The target is phosphoribosyl-ATP pyrophosphatase from Sediminitomix flava.

Target sequence: MMEKNFAFSAQEGFRGAILQNYKTKQLLGIIYIAIDSLEELTLGQDIPVSANEKGKLIKIHHHNSQDSILLEVDSTSESTFEKEVNEKAGFIDYLSEIIADRKKADPSSSYTSSLFAKGINKVAQKVGEEAVEIVIEAKDDNKDLFMGEAADLLYHYLVLLEAKDYKLHEVIEVLEARHK

Starting antibody Fv, numbered sequentially along each chain: VH: QVQLVQSGAEVKKPGSSVKVSCKASGGTFSIKNISWVRQAPGQGLEWMGWINTNLGKTNYAQKFQGRVIITADESSNTAYMELNSLKSEDTAVYYCAKGPSVIGFGPKPIGGGYIYIWGQGTMVTVSS VL: DIVLTQTPLSLPVSLGDQASISCRSSQSLLHSDGNTYLHWYLQKPGQSPKLLIYKVSNRFSGVPDRFSGSGSGTDFTLKISRVEAEDLGVYFCSQSLQYGPITFGAGTKLELK

The two are predicted to dock like this:
């Protein structure tokens, strides 16, 4: 029944839908949805990502021309695009959303929630500590230790942004402006 | 080059307590992930517990629960292990050992870290 | 607790021999993060343990390339392609699948014939 409204190749009466992993923002592939079914998509429903794999529909983005649609799905499927064009950098945006949720949560519910409760001085201290640790690991050959400290620094940097009620895109805008 | 330098050897009587210190030196990093591991003469390695200052948590091996207290002073980069109600079978070399930073970002339990820096060891002898 | 069983417990060798040490875990050491949390340490006489191999097959900084680790799930192997005098001592496998308890194998003593 689901397959009647979906196809894996272009055909008459169907529109292309781009599938995106809702966490990593990776493009997973393209499927085709019967035009009559576009307005009936329901959050949480199964979306076929490939013949053998499905993902839960998380978010729908409509194109203003209505010729195509972008679907964010919760899926473990591998991308059908080449690896070189499909980096996981978009996971940082998803992580920023999680951090914002933890700011509102009970201080005892997570490490991050407890950091926010301790206040800006503690958050800033953690950023400084992680910066020192990554410098130390940069002088060593152990990739695993370096990546651990790099992840910790990046994470606490995002926590600091949230503690200030600033958005990551505002930092990116500064970088874009400097690029000439 | 980070080093863990432990306090000196101790001779204790049964029923007493010992507190071993472990100072990180040779860098500016804080104590974040310190395990305590002991080795009885001629025996293997036995993990006692750890402290993670990022998580604000300690965890003790069941065998030592109620007898061991692990603490840290971040301002001095020093961790401590206190073992109470000493018995002759507690005679061992006690090591502090540092692992990589471990912070849980998601809902699932995080994997533990390997130990990559070991202190020189502290011999604790318990005899009457 | 996860039990690690090492074999052999004693491994007599001549210098230049290949040596192989086995470690078997009572349960899989594969974590949901995709890493396998099995590590190898060497303790030379009168010294603290030193890390050789972390997460199955990764040589720690300064460890010679004659050391290699392999395995998956519950079965793991440490190999030394050509034993040198400085390699003598006791080898421990260790697991850290959860953040406590950490457990160790009983050790394998690598010694001259």
């Amino acid at each position: 029944m689901m397959e009647k409204n979906f196809a894996f190749s272009a055909q008459e009466g169907f529109r292309g839908a781009i599938l995106q992993n809702y966490k990593t923002k990776q493009l997973l592939g393209i499927i085709y949805i019967a035009i009559d079914s576009l307005e009936e998509l329901t959050l949480g429903q199964d979306i076929p990502v490939s013949a053998n794999e499905k993902g839960k529909l998380i978010k729908i983005h409509h194109h203003n021309s209505q010729d195509s649609i972008l679907l964010e799905v919760d899926s473990t499927s591998e991308s059908t695009f080449e690896k070189e064009v499909n980096e996981k950098a978009g996971f940082i945006d998803y992580l920023s959303e999680i951090i914002a949720d933890r700011k509102k949560a009970d201080p005892s519910s997570s490490y991050t929630s407890s950091l926010f409760a301790k206040g800006i001085n503690k958050v800033a201290q953690k950023v400084g500590e992680e910066a020192v640790e990554i410098v130390i690991e940069a002088k060593d050959d152990n990739k695993d230790l370096f990546m651990g400290e790099a992840a910790d620094l990046l994470y606490h940097y995002l926590v600091l942004l949230e503690a200030k009620d600033y958005k990551l895109h505002e930092v990116i805008e500064v970088l874009e402006a400097r690029h000439k | 080059q980070v080093q863990l330098v432990q306090s000196g050897a101790e001779v204790k009587k049964p029923g007493s307590s010992v507190k071993v210190s472990c100072k990180a030196s040779g860098g500016t990093f804080s104590i974040k992930n310190i395990s305590w591991v002991r080795q009885a003469p001629g025996q293997g390695l036995e993990w006692m517990g750890w402290i993670n200052t990022n998580l604000g948590k300690t965890n003790y091996a069941q065998k030592f629960q109620g007898r061991v207290i692990i603490t840290a002073d971040e301002s001095s980069n020093t961790a401590y292990m206190e073992l109470n109600s000493l018995k002759s079978e507690d005679t061992a070399v006690y090591y502090c050992a540092k692992g990589p930073s471990v912070i849980g970002f998601g809902p699932k339990p995080i994997g533990g870290g390997y130990i990559y820096i070991w202190g020189q060891g502290t011999m604790v002898t318990v005899s009457s | 607790d996860i039990v690690l069983t090492q074999t052999p417990l004693s491994l007599p060798v001549s210098l230049g021999d290949q040596a192989s040490i086995s470690c078997r875990s009572s349960q899989s050491l594969l974590h949901s993060d995709g890493n396998t949390y099995l590590h190898w340490y060497l303790q030379k006489p009168g010294q603290s343990p030193k890390l050789l191999i972390y997460k199955v097959s990764n040589r720690f900084s300064g460890v010679p390339d004659r050391f290699s680790g392999s395995g998956s799930g519950t079965d793991f192997t440490l190999k030394i392609s050509r034993v040198e005098a400085e390699d003598l001592g006791v080898y421990f496998c260790s697991q850290s699948l959860q953040y406590g308890p950490i457990t160790f194998g009983a050790g394998t003593k690598l010694e001259l014939k």

All structures and binding effects described here are computed predictions, and none has been measured.

The first mutant carries heavy-chain G104->P in CDR-H3, where the glycine only grazes target R102. With this substitution, binding would probably be improved, and the mutant becomes the current lead. The proline makes no stable target contact, and heavy-chain I103 loses its packing against target D152. The contacts do not explain the gain, although proline may stiffen the loop in a suitable shape.

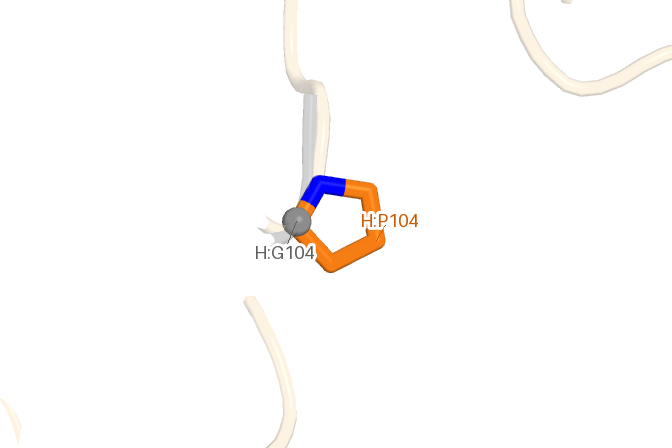
Heavy-chain G104->P, with the old residue gray and the new one orange; target residues, blue in close-ups, are too distant to be drawn here. These views use one predicted model apiece and draw its polar contacts as dashes; the description keeps to bonds found in a majority of the models.

Heavy-chain G106->F replaces another CDR-H3 glycine that brushes target R102. On this prediction, the substitution makes binding stronger, and it is kept. The phenylalanine rests against target L95, and burying this nonpolar surface is the likely benefit. Elsewhere, heavy-chain K32 loses its salt bridge to target E149 and approaches the like charge of target K126, apparently at a tolerable cost.

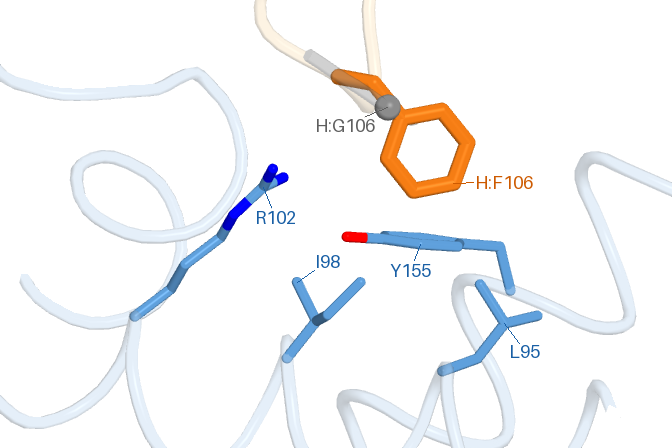
Heavy-chain G106->F with target L95, I98, R102 and Y155.

The next mutant combines heavy-chain S30->K in CDR-H1 with heavy-chain I103->Y in CDR-H3. The serine makes a backbone hydrogen bond with target E133, and the isoleucine lies against target Y111. The predicted effect on binding is favorable, and both substitutions enter the current lead. The lysine loses the backbone bond and only skims target Q125 and E129. The tyrosine contacts target Y111, E130, D152 and H156 and hydrogen-bonds to E130. Heavy-chain P104 now meets target Y111, while heavy-chain S101 loses its hydrogen bond to target D152. A ring bearing a hydroxyl plausibly suits this aromatic and acidic patch, but neither substitution is tested alone.

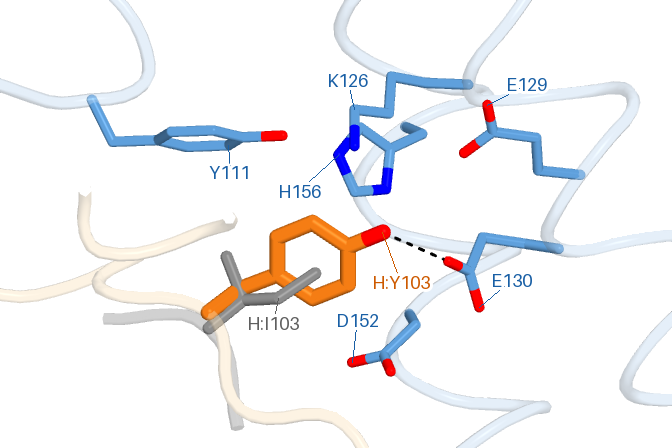
Heavy-chain I103->Y with target Y111, E130, D152 and H156.

Heavy-chain F29->Y adds a hydroxyl to a CDR-H1 ring that sits against target E133. The mutant is expected to bind about as well as the current lead, which is retained. Tyrosine makes the same contact, and its hydroxyl appears to find no partner.

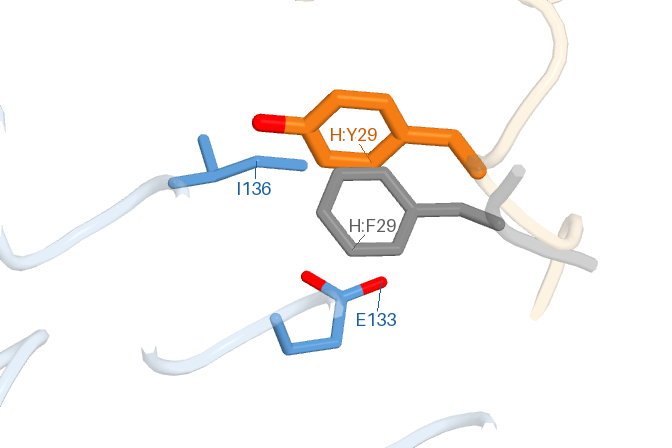
Heavy-chain F29->Y with target E133 and I136.

Heavy-chain T28->F enlarges a CDR-H1 residue in marginal contact with target V132. If this substitution were made, binding would probably be unaffected, and it is not adopted. The ring does pack against that valine, but the contact may be too peripheral to matter.

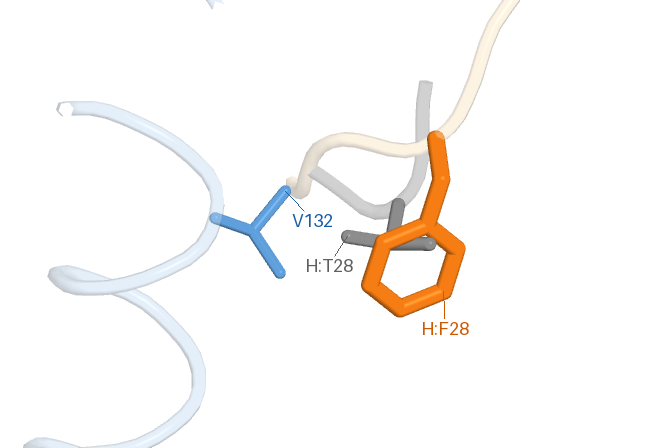
Heavy-chain T28->F with target V132.

Heavy-chain P100->A and F105->M are made together in CDR-H3. The proline rests on target L145, while the phenylalanine contacts target Y111, D152, Y155 and H156 and forms a backbone hydrogen bond with target R102. The pair is predicted to make binding far weaker and is discarded. Alanine scarcely reaches target L145, and methionine keeps the backbone bond but loses target Y111 and H156. Light-chain K55 gains packing against target D144. Lost aromatic packing and a looser loop could each contribute, and their shares cannot be separated.

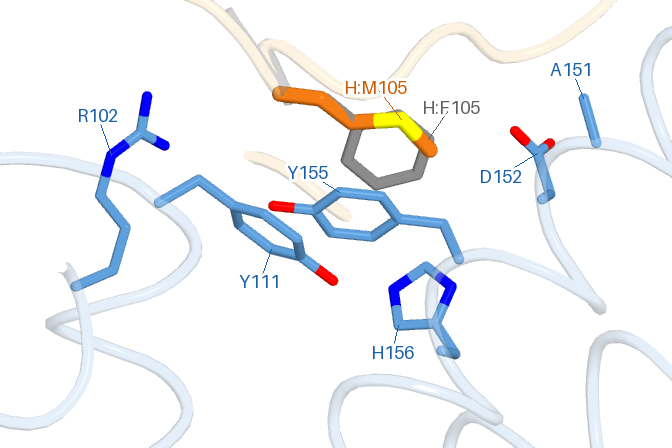
Heavy-chain F105->M with target R102, Y111, D152, Y155 and H156.

Light-chain F60->Y alters a CDR-L2 residue lying against target N142 and L145. The computed effect on binding is negligible, so the current lead stands. Tyrosine retains only the asparagine contact, suggesting that the leucine contact from this position is dispensable.

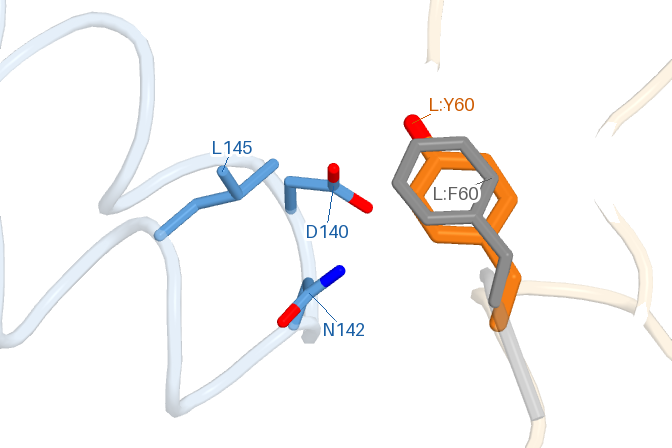
Light-chain F60->Y with target D140, N142 and L145.

Heavy-chain G27->Q adds a side chain at a CDR-H1 position with no persistent target contact. Given this substitution, the mutant is expected to roughly equal the current lead, and glycine stays. The glutamine reaches target I136, but a flexible polar side chain probably gains little from a nonpolar partner.

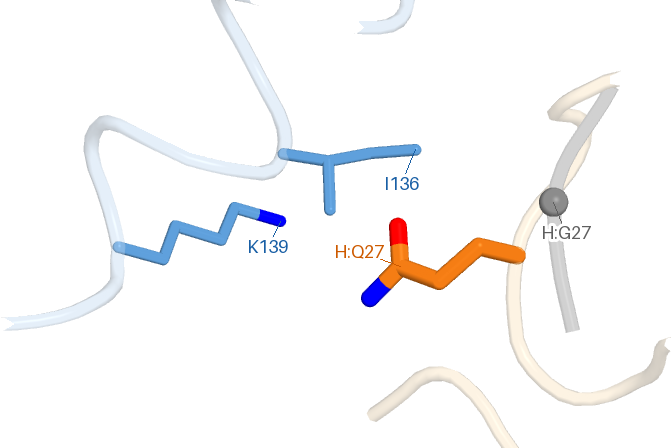
Heavy-chain G27->Q with target I136 and K139.

Heavy-chain F29->S removes the ring that leans on target E133. Binding would probably be much the same, and the substitution is set aside. Serine hydrogen-bonds to the same glutamate, so either this bond offsets the lost packing or the position contributes little, as the tolerance of tyrosine also allows.

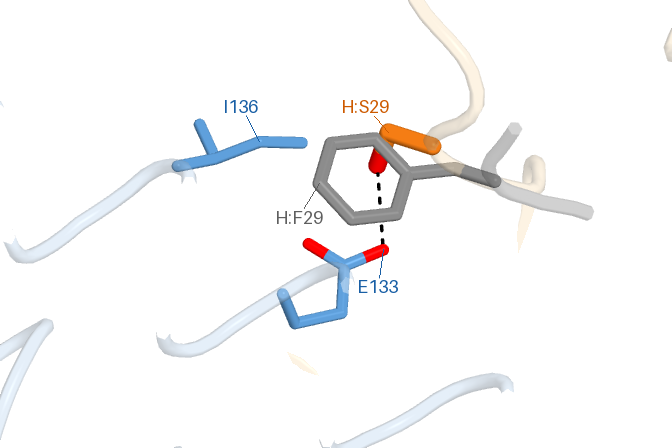
Heavy-chain F29->S with target E133 and I136.

Heavy-chain S101->G deletes a CDR-H3 side chain that now only brushes target E149 and D152. On this prediction, binding is essentially no different, and serine remains. Glycine keeps a faint contact with the aspartate. With the serine's hydrogen bond already gone, there is presumably little to lose.

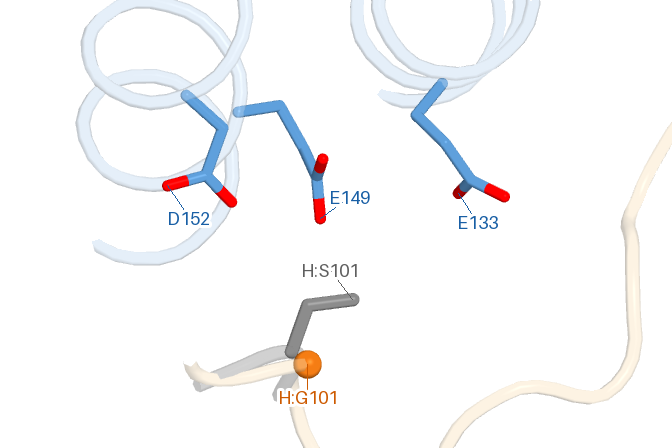
Heavy-chain S101->G with target E133, E149 and D152.

Heavy-chain P104->F replaces the proline introduced earlier, which sits against target Y111 in the current lead. The modelled effect on binding is unfavorable, so proline is kept. Despite its size, phenylalanine makes only glancing contact with that tyrosine. Proline's advantage over both glycine and phenylalanine suggests that backbone shape matters more here than bulk.

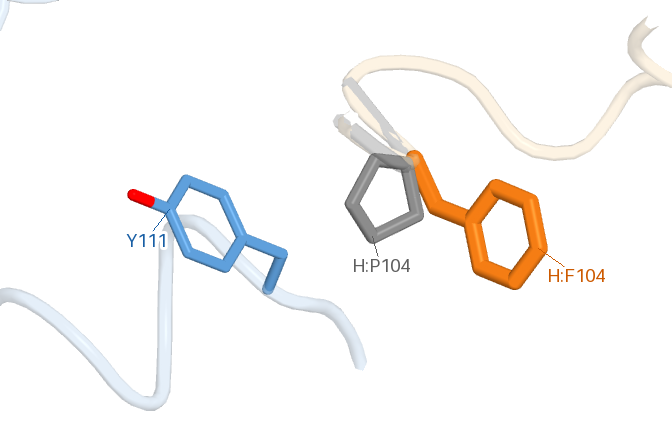
Heavy-chain P104->F with target Y111.

Heavy-chain F29->Y is next paired with light-chain S61->E in CDR-L2. The phenylalanine contacts target E133, and the serine hydrogen-bonds to target D140. This mutant is expected to bind on a par with the current lead and is not carried forward. Tyrosine preserves the ring contact, while the new glutamate trades the hydrogen bond for packing against target D140, near the like charges of that residue and target D141. Solvent exposure may soften the repulsion.

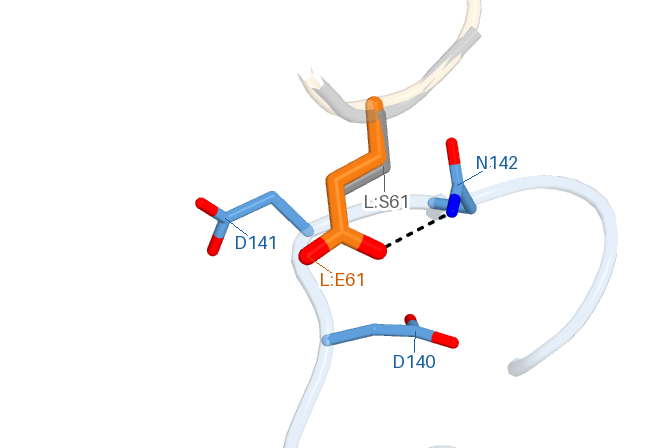
Light-chain S61->E with target D140, D141 and N142.

Another mutant joins heavy-chain T28->F, where threonine grazes target V132, with light-chain F60->Y, where phenylalanine contacts target N142 and L145. If both were made, binding would probably be little changed, and neither is adopted. The new heavy-chain ring packs against the valine, and the light-chain tyrosine keeps only the asparagine. Both behave as they do singly, consistent with independent, nearly neutral effects.

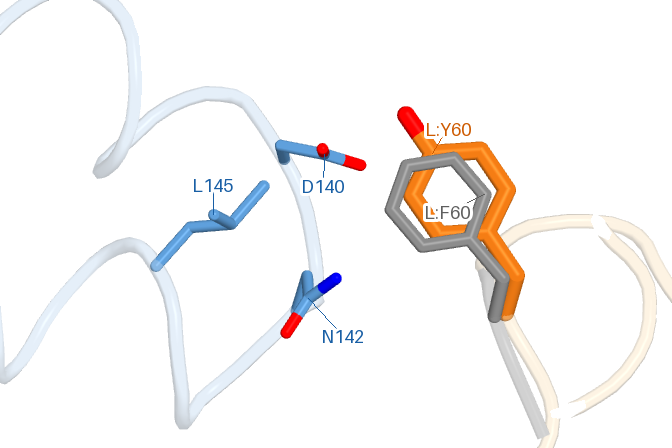
Light-chain F60->Y with target D140, N142 and L145.

Heavy-chain K32->R exchanges a CDR-H1 lysine that forms salt bridges with target E129 and E130. Predicted binding is about the same, so lysine stays. Arginine forms both bridges, suggesting that either positive side chain serves this acidic pair.

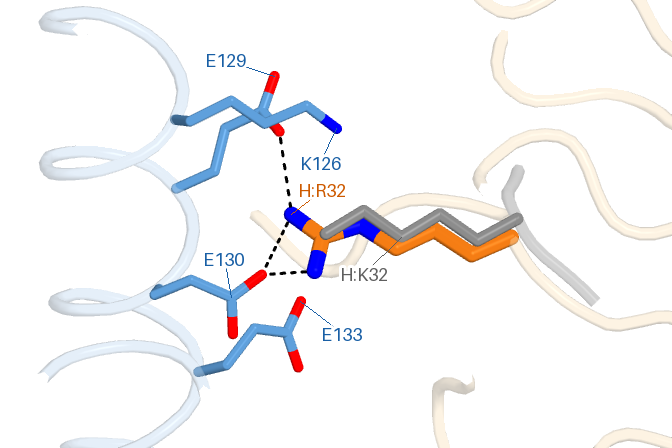
Heavy-chain K32->R with target K126, E129, E130 and E133.

Heavy-chain G27->Q is combined with light-chain S61->E, replacing a glycine without lasting target contact and a serine hydrogen-bonded to target D140. The mutant is expected to roughly match the current lead in binding and does not replace it. Glutamine again meets target I136. The glutamate packs against target D140, lies near the negative charges of target D140 and D141, and hydrogen-bonds to target N142. Small gains and penalties may cancel.

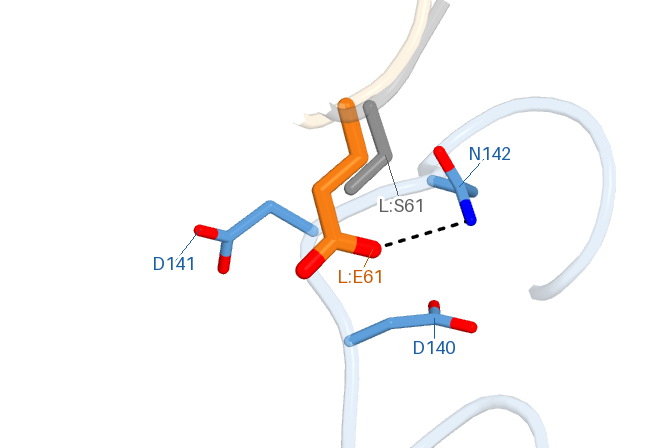
Light-chain S61->E with target D140, D141 and N142.

The best design overall carries heavy-chain S30->K, I103->Y, G104->P and G106->F, with the light chain unchanged. It is predicted to bind far better than the starting Fv, although confidence in its modelled interface is moderate.

Final sequence: VH: QVQLVQSGAEVKKPGSSVKVSCKASGGTFKIKNISWVRQAPGQGLEWMGWINTNLGKTNYAQKFQGRVIITADESSNTAYMELNSLKSEDTAVYYCAKGPSVYPFFPKPIGGGYIYIWGQGTMVTVSS VL: DIVLTQTPLSLPVSLGDQASISCRSSQSLLHSDGNTYLHWYLQKPGQSPKLLIYKVSNRFSGVPDRFSGSGSGTDFTLKISRVEAEDLGVYFCSQSLQYGPITFGAGTKLELK

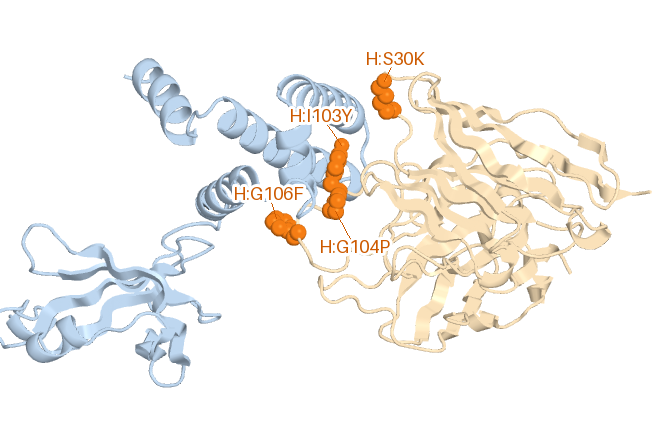
The final complex, with the target pale blue, the binder pale orange and side chains that differ from the start as orange spheres.

Against this target, the predictions favor an aromatic CDR-H3 laid on the helices. Heavy-chain Y103 and F105 cover target Y111, D152 and H156, with hydrogen bonds to target E130 and R102, respectively. Heavy-chain F106 covers target L95 and Y155, and proline is preferred at heavy-chain position 104. Beside this core, lysine or arginine at heavy-chain position 32 pairs with target E129 and E130, and heavy-chain N54 hydrogen-bonds to target K126. Heavy-chain P100, Y114 and Y116 supply ring packing around target L145, while light-chain Y54 and K55 offer a hydrogen bond to target N142 and a countercharge to target D144.

The substitutions tried at heavy-chain positions 27, 28, 29 and 101 and light-chain positions 60 and 61 bring no predicted benefit, even when they add a contact. The predictions argue against phenylalanine at heavy-chain position 104, and most strongly against giving up the rings of heavy-chain P100 and F105 together.